Substitutions in a nanobody against a GIY-YIG domain protein

The starting design is a nanobody modelled against a GIY-YIG domain-containing protein from Pseudomonadota, which it meets with all three CDR loops and some framework. Residues are numbered sequentially along each chain.

Target sequence: MRERTPCVYILASRPRGTLYIGVTSDLPGRLYQHRNGVTAGFVARYNVQRLVYFETCEAMDGAIAREKQLKRWHREWKLNLIERANPEWNDLASGLGIAEPLSPGD

Starting nanobody: QVQLQESGGGLVQAGGSLRLSCAASGSDYRIYNMGWYRQAPGKEREFVAGILSSGSTSYADSVKGRFTISRDNDTVYLQMNSLKPEDTAVYYCAADAASRSGSTSGYIYWGQGTQVTVSS

Co-folded model of the target and the binder:
Amino acid sequence: MRERTPCVYILASRPRGTLYIGVTSDLPGRLYQHRNGVTAGFVARYNVQRLVYFETCEAMDGAIAREKQLKRWHREWKLNLIERANPEWNDLASGLGIAEPLSPGD
Amino acid sequence: QVQLQESGGGLVQAGGSLRLSCAASGSDYRIYNMGWYRQAPGKEREFVAGILSSGSTSYADSVKGRFTISRDNDTVYLQMNSLKPEDTAVYYCAADAASRSGSTSGYIYWGQGTQVTVSS
Repeated sequence: MRERTPCVYILASRPRGTLYIGVTSDLPGRLYQHRNGVTAGFVARYNVQRLVYFETCEAMDGAIAREKQLKRWHREWKLNLIERANPEWNDLASGLGIAEPLSPGD
Repeated sequence: QVQLQESGGGLVQAGGSLRLSCAASGSDYRIYNMGWYRQAPGKEREFVAGILSSGSTSYADSVKGRFTISRDNDTVYLQMNSLKPEDTAVYYCAADAASRSGSTSGYIYWGQGTQVTVSS
């Protein structure tokens, strides 16, 4: 899972809460940065850290285009998209091997 | 592929009404959400109204109380009342659909747009 794969991802503060949409070629590394306060701004200000959705892409240009699409989606459609694959709003980061920043034992 | 065909646009005087329709067609797709966006010259495309497959509706603040969205399977309608010159735009039908044989990741599909012009 440490392969460099372009991804579009969505973070949430809680189920149906505040959303953040981002793009990266290294999702595990980017999540570590978000959770350890390395990235300033919206994620840090609003504690938007739970990974609730992601898509892999073949190329970074495709991932960037997808990110722009999703940012323009009506909020309810974004919530519906997330709930199709993750109806319980589970934190998908544990499936990637990422521990919570404040829970080093798991 | 999902294809969307709009109809019902045109020229109307302020205070008037129009009814837009959009039929979606395609095989091997599930359509989750349908709705309408609009784009005025020099502006970005903006959400107008949407309806989930469950029937739940949403509206932009600028059209609440004047526009009504409804849906019959894969056909969506927009009843536009009390039209104002600022409603002038190309109106695009939009559908959020995913392949039945692929991932549940949906994409927005767009119609070609229908012009609505409201004269003062």

Every structure and binding outcome here comes from computation rather than experiment. The binder's D96 and I108 rest against target W73 and W77, and D96 forms a salt bridge with target R84. Binder N33 and A94 also meet W77, while Y37, F47 and S58 gather around target H74. Each candidate is compared with the parent sequence, meaning the best design so far.

The A94T variant shows poorer predicted binding. Binder A94 lies against target W77, where a branched threonine may not fit. The variant cannot be placed reliably, so its contacts are unknown.

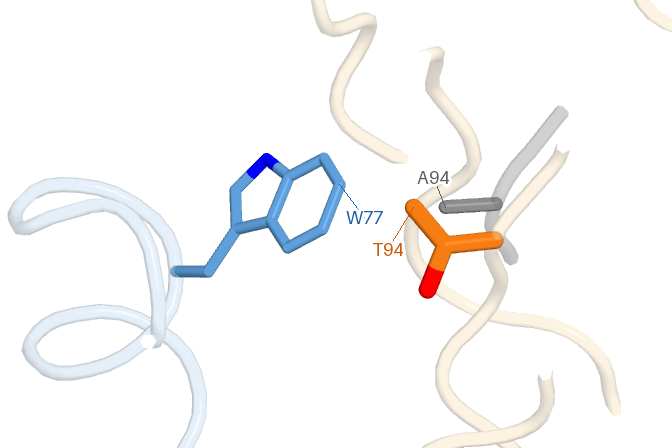
A94T beside target W77, with the old side chain gray, the new one orange and target residues blue. Only one of the repeated predictions is pictured each time, with dashes for its possible hydrogen bonds; only those that persist from model to model count as bonds in the text.

T104G+Y107I gives reduced predicted binding to the target. Binder T104 only grazes target L81, R84 and A85, while Y107 leans on R66. No dependable pose emerges, and either substitution could be responsible.

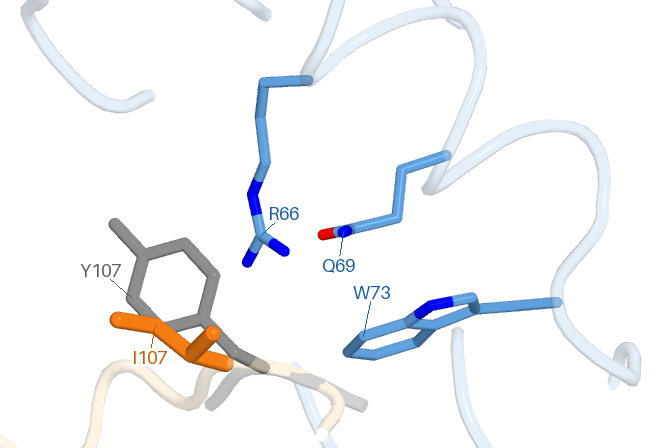
Y107I with target R66, Q69 and W73.

With L52T+D96R included, the binder is expected to fall far short of the parent sequence. Binder L52 ordinarily touches target E76. Arginine at 96 would replace the salt bridge to target R84 with repulsion, a plausible cause, though the pose is uncertain and L52T may contribute.

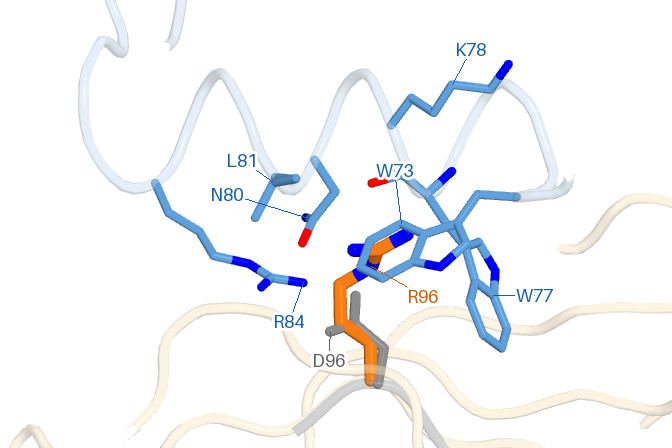
D96R overlaid on the parent pose, with target W73, W77, N80 and R84.

Following Y32K+S105D, the target is predicted to be bound far worse. Binder Y32 rests on target R84, and S105 hydrogen bonds to target Y53. The substitutions could put like charges near target R84 and E55 respectively, but no trustworthy pose confirms this.

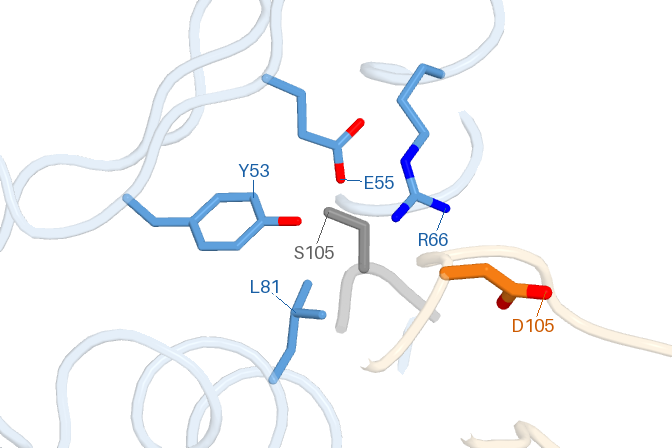
S105D overlaid on the parent pose, with target Y53, E55, R66 and L81.

The predicted change in binding for A94Y+G106N is a large decrease. Binder G106 bonds to target R66 through its backbone, and both small residues gain bulk. The pose is unresolved, but a second loss involving position 94 suggests little room beside target W77.

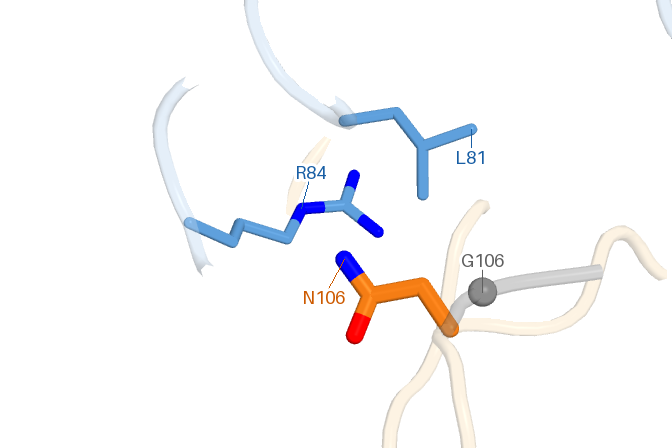
G106N overlaid on the parent pose, with target L81 and R84.

The S58I+Y107D variant shows poorer modelled binding. Isoleucine cannot make the side-chain hydrogen bond that serine can offer target H74, and aspartate removes the ring lying on target R66. Without a settled pose, neither explanation is certain.

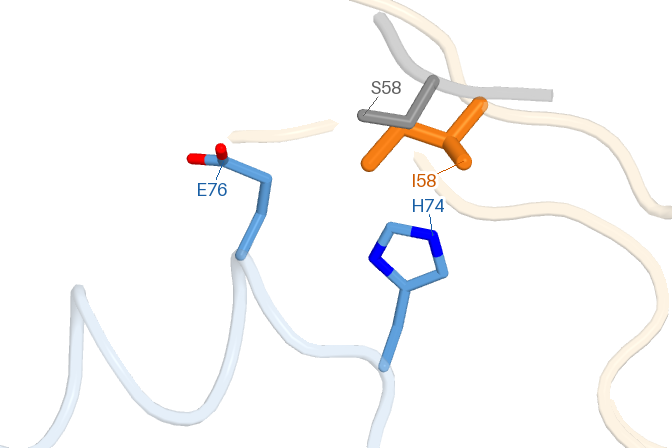
S58I with target H74 and E76.

S58D+G106S gives improved predicted binding and becomes the parent sequence. Binder D58 still touches and hydrogen bonds to target H74, although it brings a like charge near target E76. S106 keeps the backbone bond to target R66 and adds a hydrogen bond to R84. That new bond may outweigh the loss of binder S105's bond to target Y53, but the substitutions are not tested separately.

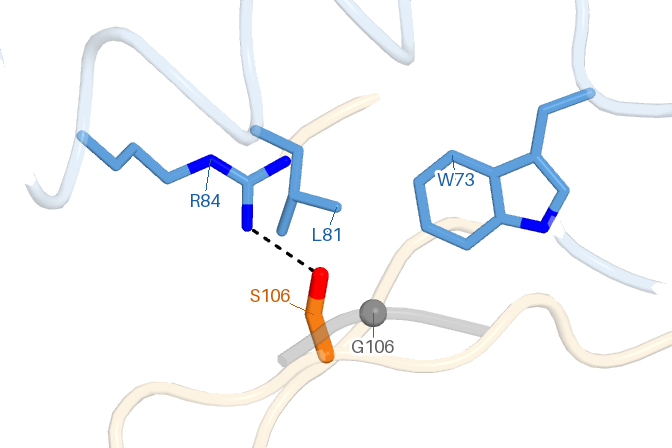
G106S with target W73, L81 and R84.

With D96E included, the binder is expected to outbind the parent sequence by a wide margin, and the substitution is carried forward. Both acids lie against target W73 and W77 and pair with R84, so the contacts alone do not explain the gain. Glutamate's extra methylene may let it reach the arginine more comfortably while covering the tryptophans.

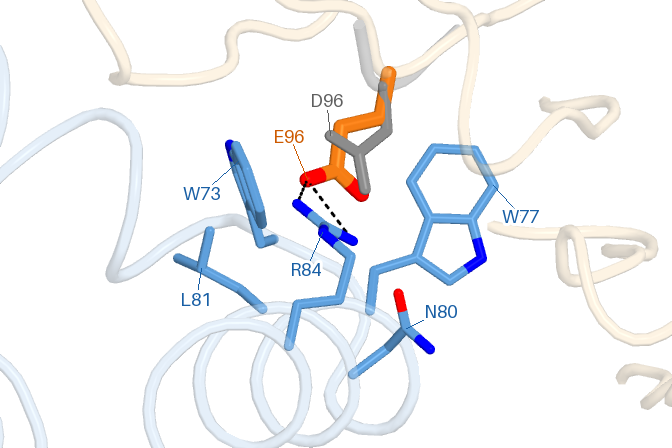
D96E with target W73, W77, N80 and R84.

Following Y32A+Y107L, the target is predicted to be bound far worse, with no credible pose. The binder gives up the rings that rest on target R84 and R66. Both candidates that replace Y32 fare very poorly, hinting that its ring matters, though neither changes it alone.

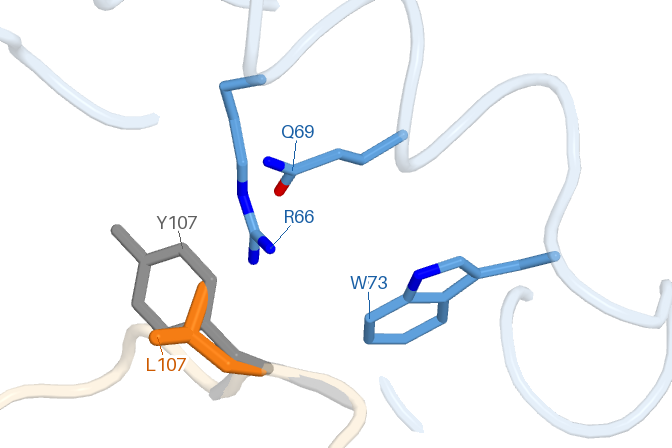
Y107L overlaid on the parent pose, with target R66, Q69 and W73.

The predicted change for G35F+L52I is a large decrease. Binder G35 just brushes target W77, so phenylalanine may collide there. Isoleucine also reshapes position 52, where leucine now touches target E76 and N80. The placement is too uncertain to tell these effects apart.

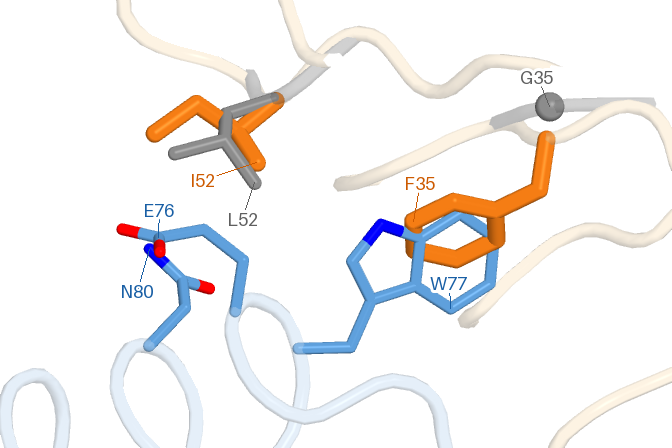
L52I and G35F overlaid on the parent pose, with target E76, W77 and N80.

The S53E+Y107T variant shows better predicted binding and becomes the parent sequence. Binder position 53 makes no lasting target contact before or after, and T107 only skims target R66, Q69 and W73. Binder D58 no longer sits close to target E76, which may ease repulsion. The cause is unclear, but the tyrosine at 107 appears dispensable.

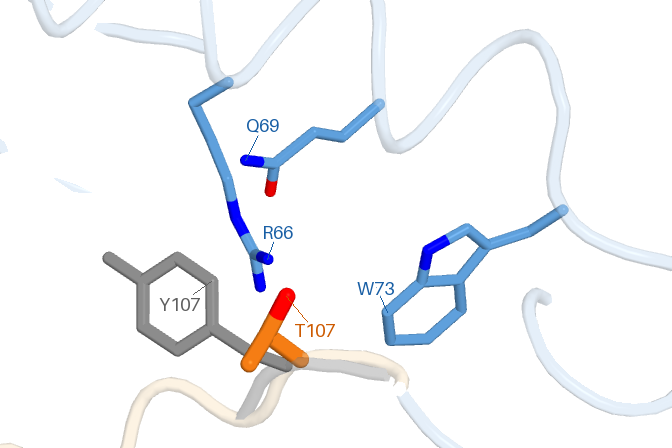
Y107T with target R66, Q69 and W73.

I108T gives greatly reduced predicted binding. Isoleucine lies against target W73 and W77, whereas threonine touches Q69 and hydrogen bonds to W73. Binder L52 also loses target N80, and S106 loses its bond to R84. A new polar contact seems a poor exchange for nonpolar cover over the tryptophans.

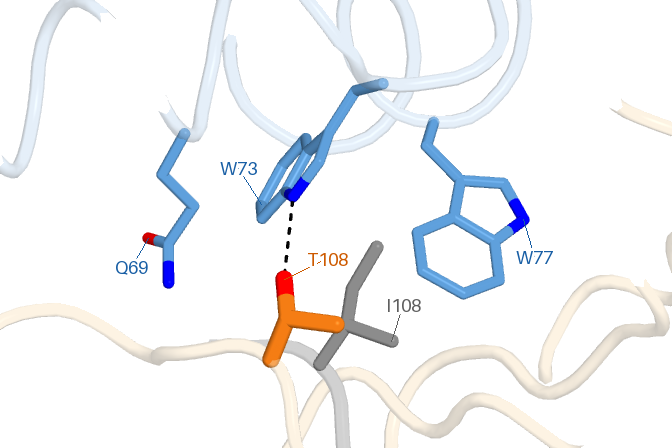
I108T with target Q69, W73 and W77.

With N33M included, the binder is expected to fall far below the parent sequence. Binder N33 touches target W77 and by now hydrogen bonds to N80. Methionine touches both but lacks that bond, the pose shifts, and binder L52 leaves target E76 and N80. The small amide probably helps hold the binder in register.

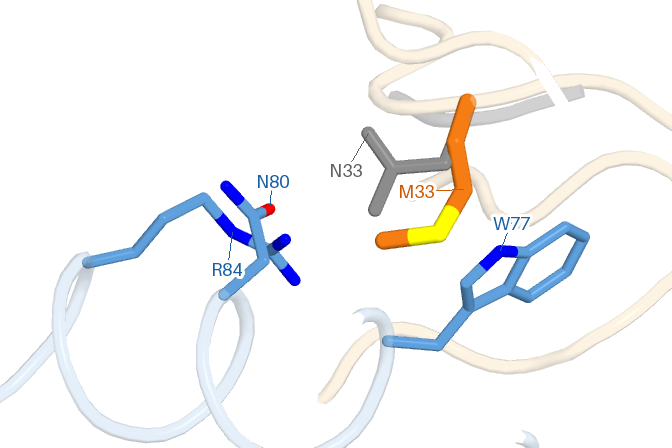
N33M with target W77, N80 and R84.

Following E96D, the target is predicted to be bound far worse. Aspartate keeps the contacts with target W73 and W77 and the salt bridge to R84. Binder T107 gains a hydrogen bond to target Q69, while L52 loses N80. This reversal supports the idea that length matters at 96 as well as charge.

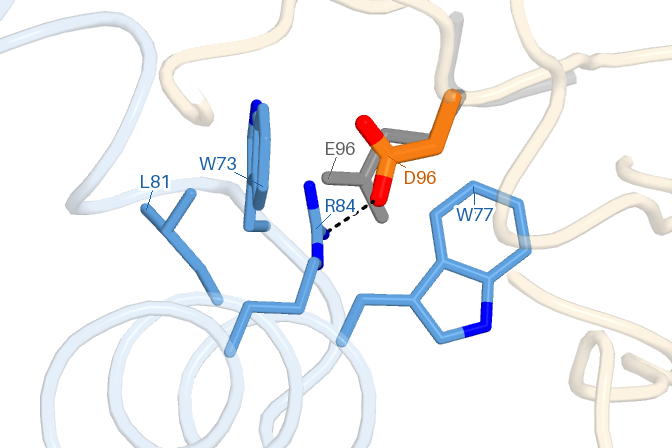
E96D with target W73, W77, L81 and R84.

The predicted change for L52M+E96S is a large decrease, with no reliable pose. Serine is short and uncharged, so it cannot form a salt bridge with target R84. That fits the other results at 96, although methionine may also disturb the contact with target E76 and N80.

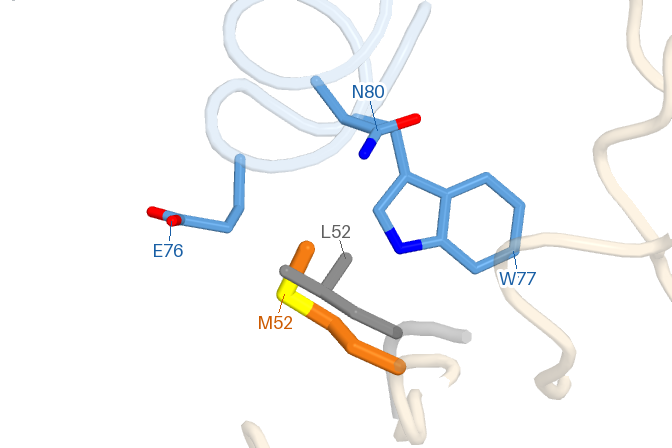
L52M with target E76, W77 and N80.

The D58S+I108L variant shows poorer modelled binding. Binder S58 keeps the hydrogen bond to target H74 but no longer nestles against it. L108 still covers target W73 and W77, and T107 gains a bond to Q69. The loss could reflect looser contact with H74, leucine's different shape, or both.

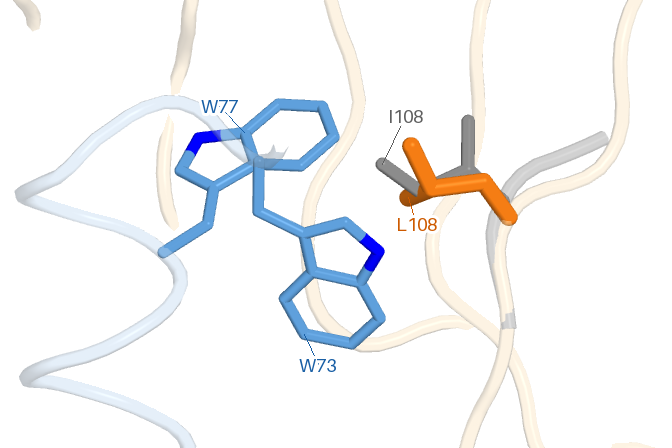
I108L with target W73 and W77.

L52F+S105Y leaves predicted binding about unchanged, so the parent sequence stays. Binder F52 adds target W77 to leucine's contacts with E76 and N80. Y105 touches target E55, as serine now does, and adds a hydrogen bond to the T56 backbone. Binder D58 loses its close fit against target H74, which may offset these additions.

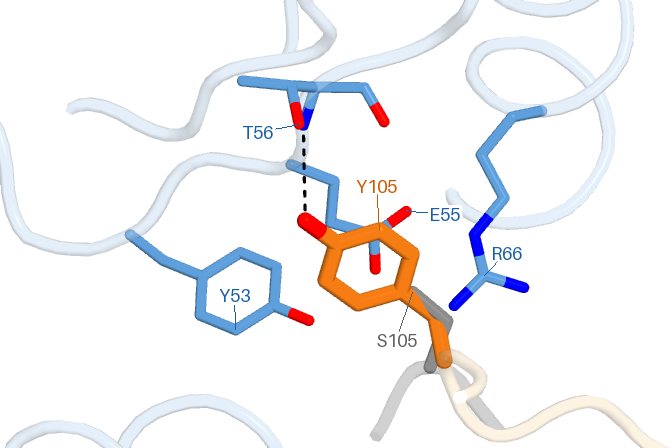
S105Y with target Y53, E55, T56 and R66.

The best design overall carries S53E+S58D+D96E+G106S+Y107T. It is predicted to bind far better than the starting design, and its modelled interface is confident.

Final nanobody: QVQLQESGGGLVQAGGSLRLSCAASGSDYRIYNMGWYRQAPGKEREFVAGILESGSTDYADSVKGRFTISRDNDTVYLQMNSLKPEDTAVYYCAAEAASRSGSTSSTIYWGQGTQVTVSS

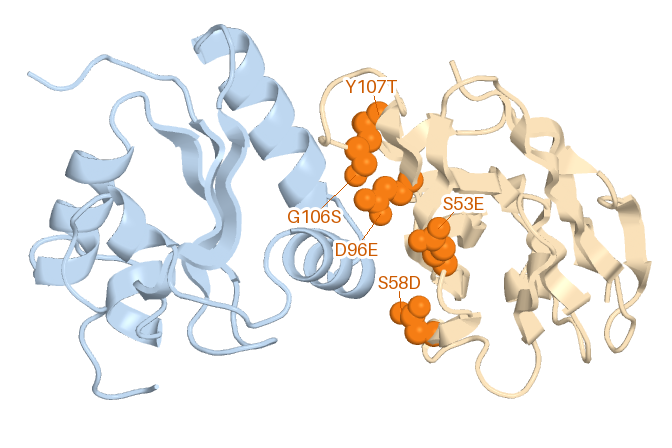
The final complex, with the target pale blue, the binder pale orange and the side chains that differ from the start as orange spheres.

The predictions favor a binder that covers target W73 and W77 while engaging R84. The clearest preferences, each tested alone, are glutamate over aspartate at 96, nonpolar isoleucine over threonine at 108, asparagine over methionine at 33 beside target N80, and alanine over threonine at 94.

Paired substitutions give more tentative support to aspartate at 58 against target H74, serine at 106 bonding to target R66 and R84, and tyrosine at 32 against R84. Binder F47 stays on H74 but is never varied. Positions 52 and 105 tolerate aromatic rings together, without a net gain.

The predictions disfavor added bulk at 35 or 94 beside target W77, positive charge facing R84, and shortening or neutralizing the acid at 96. They also caution against trading nonpolar contact with the tryptophans for an extra hydrogen bond.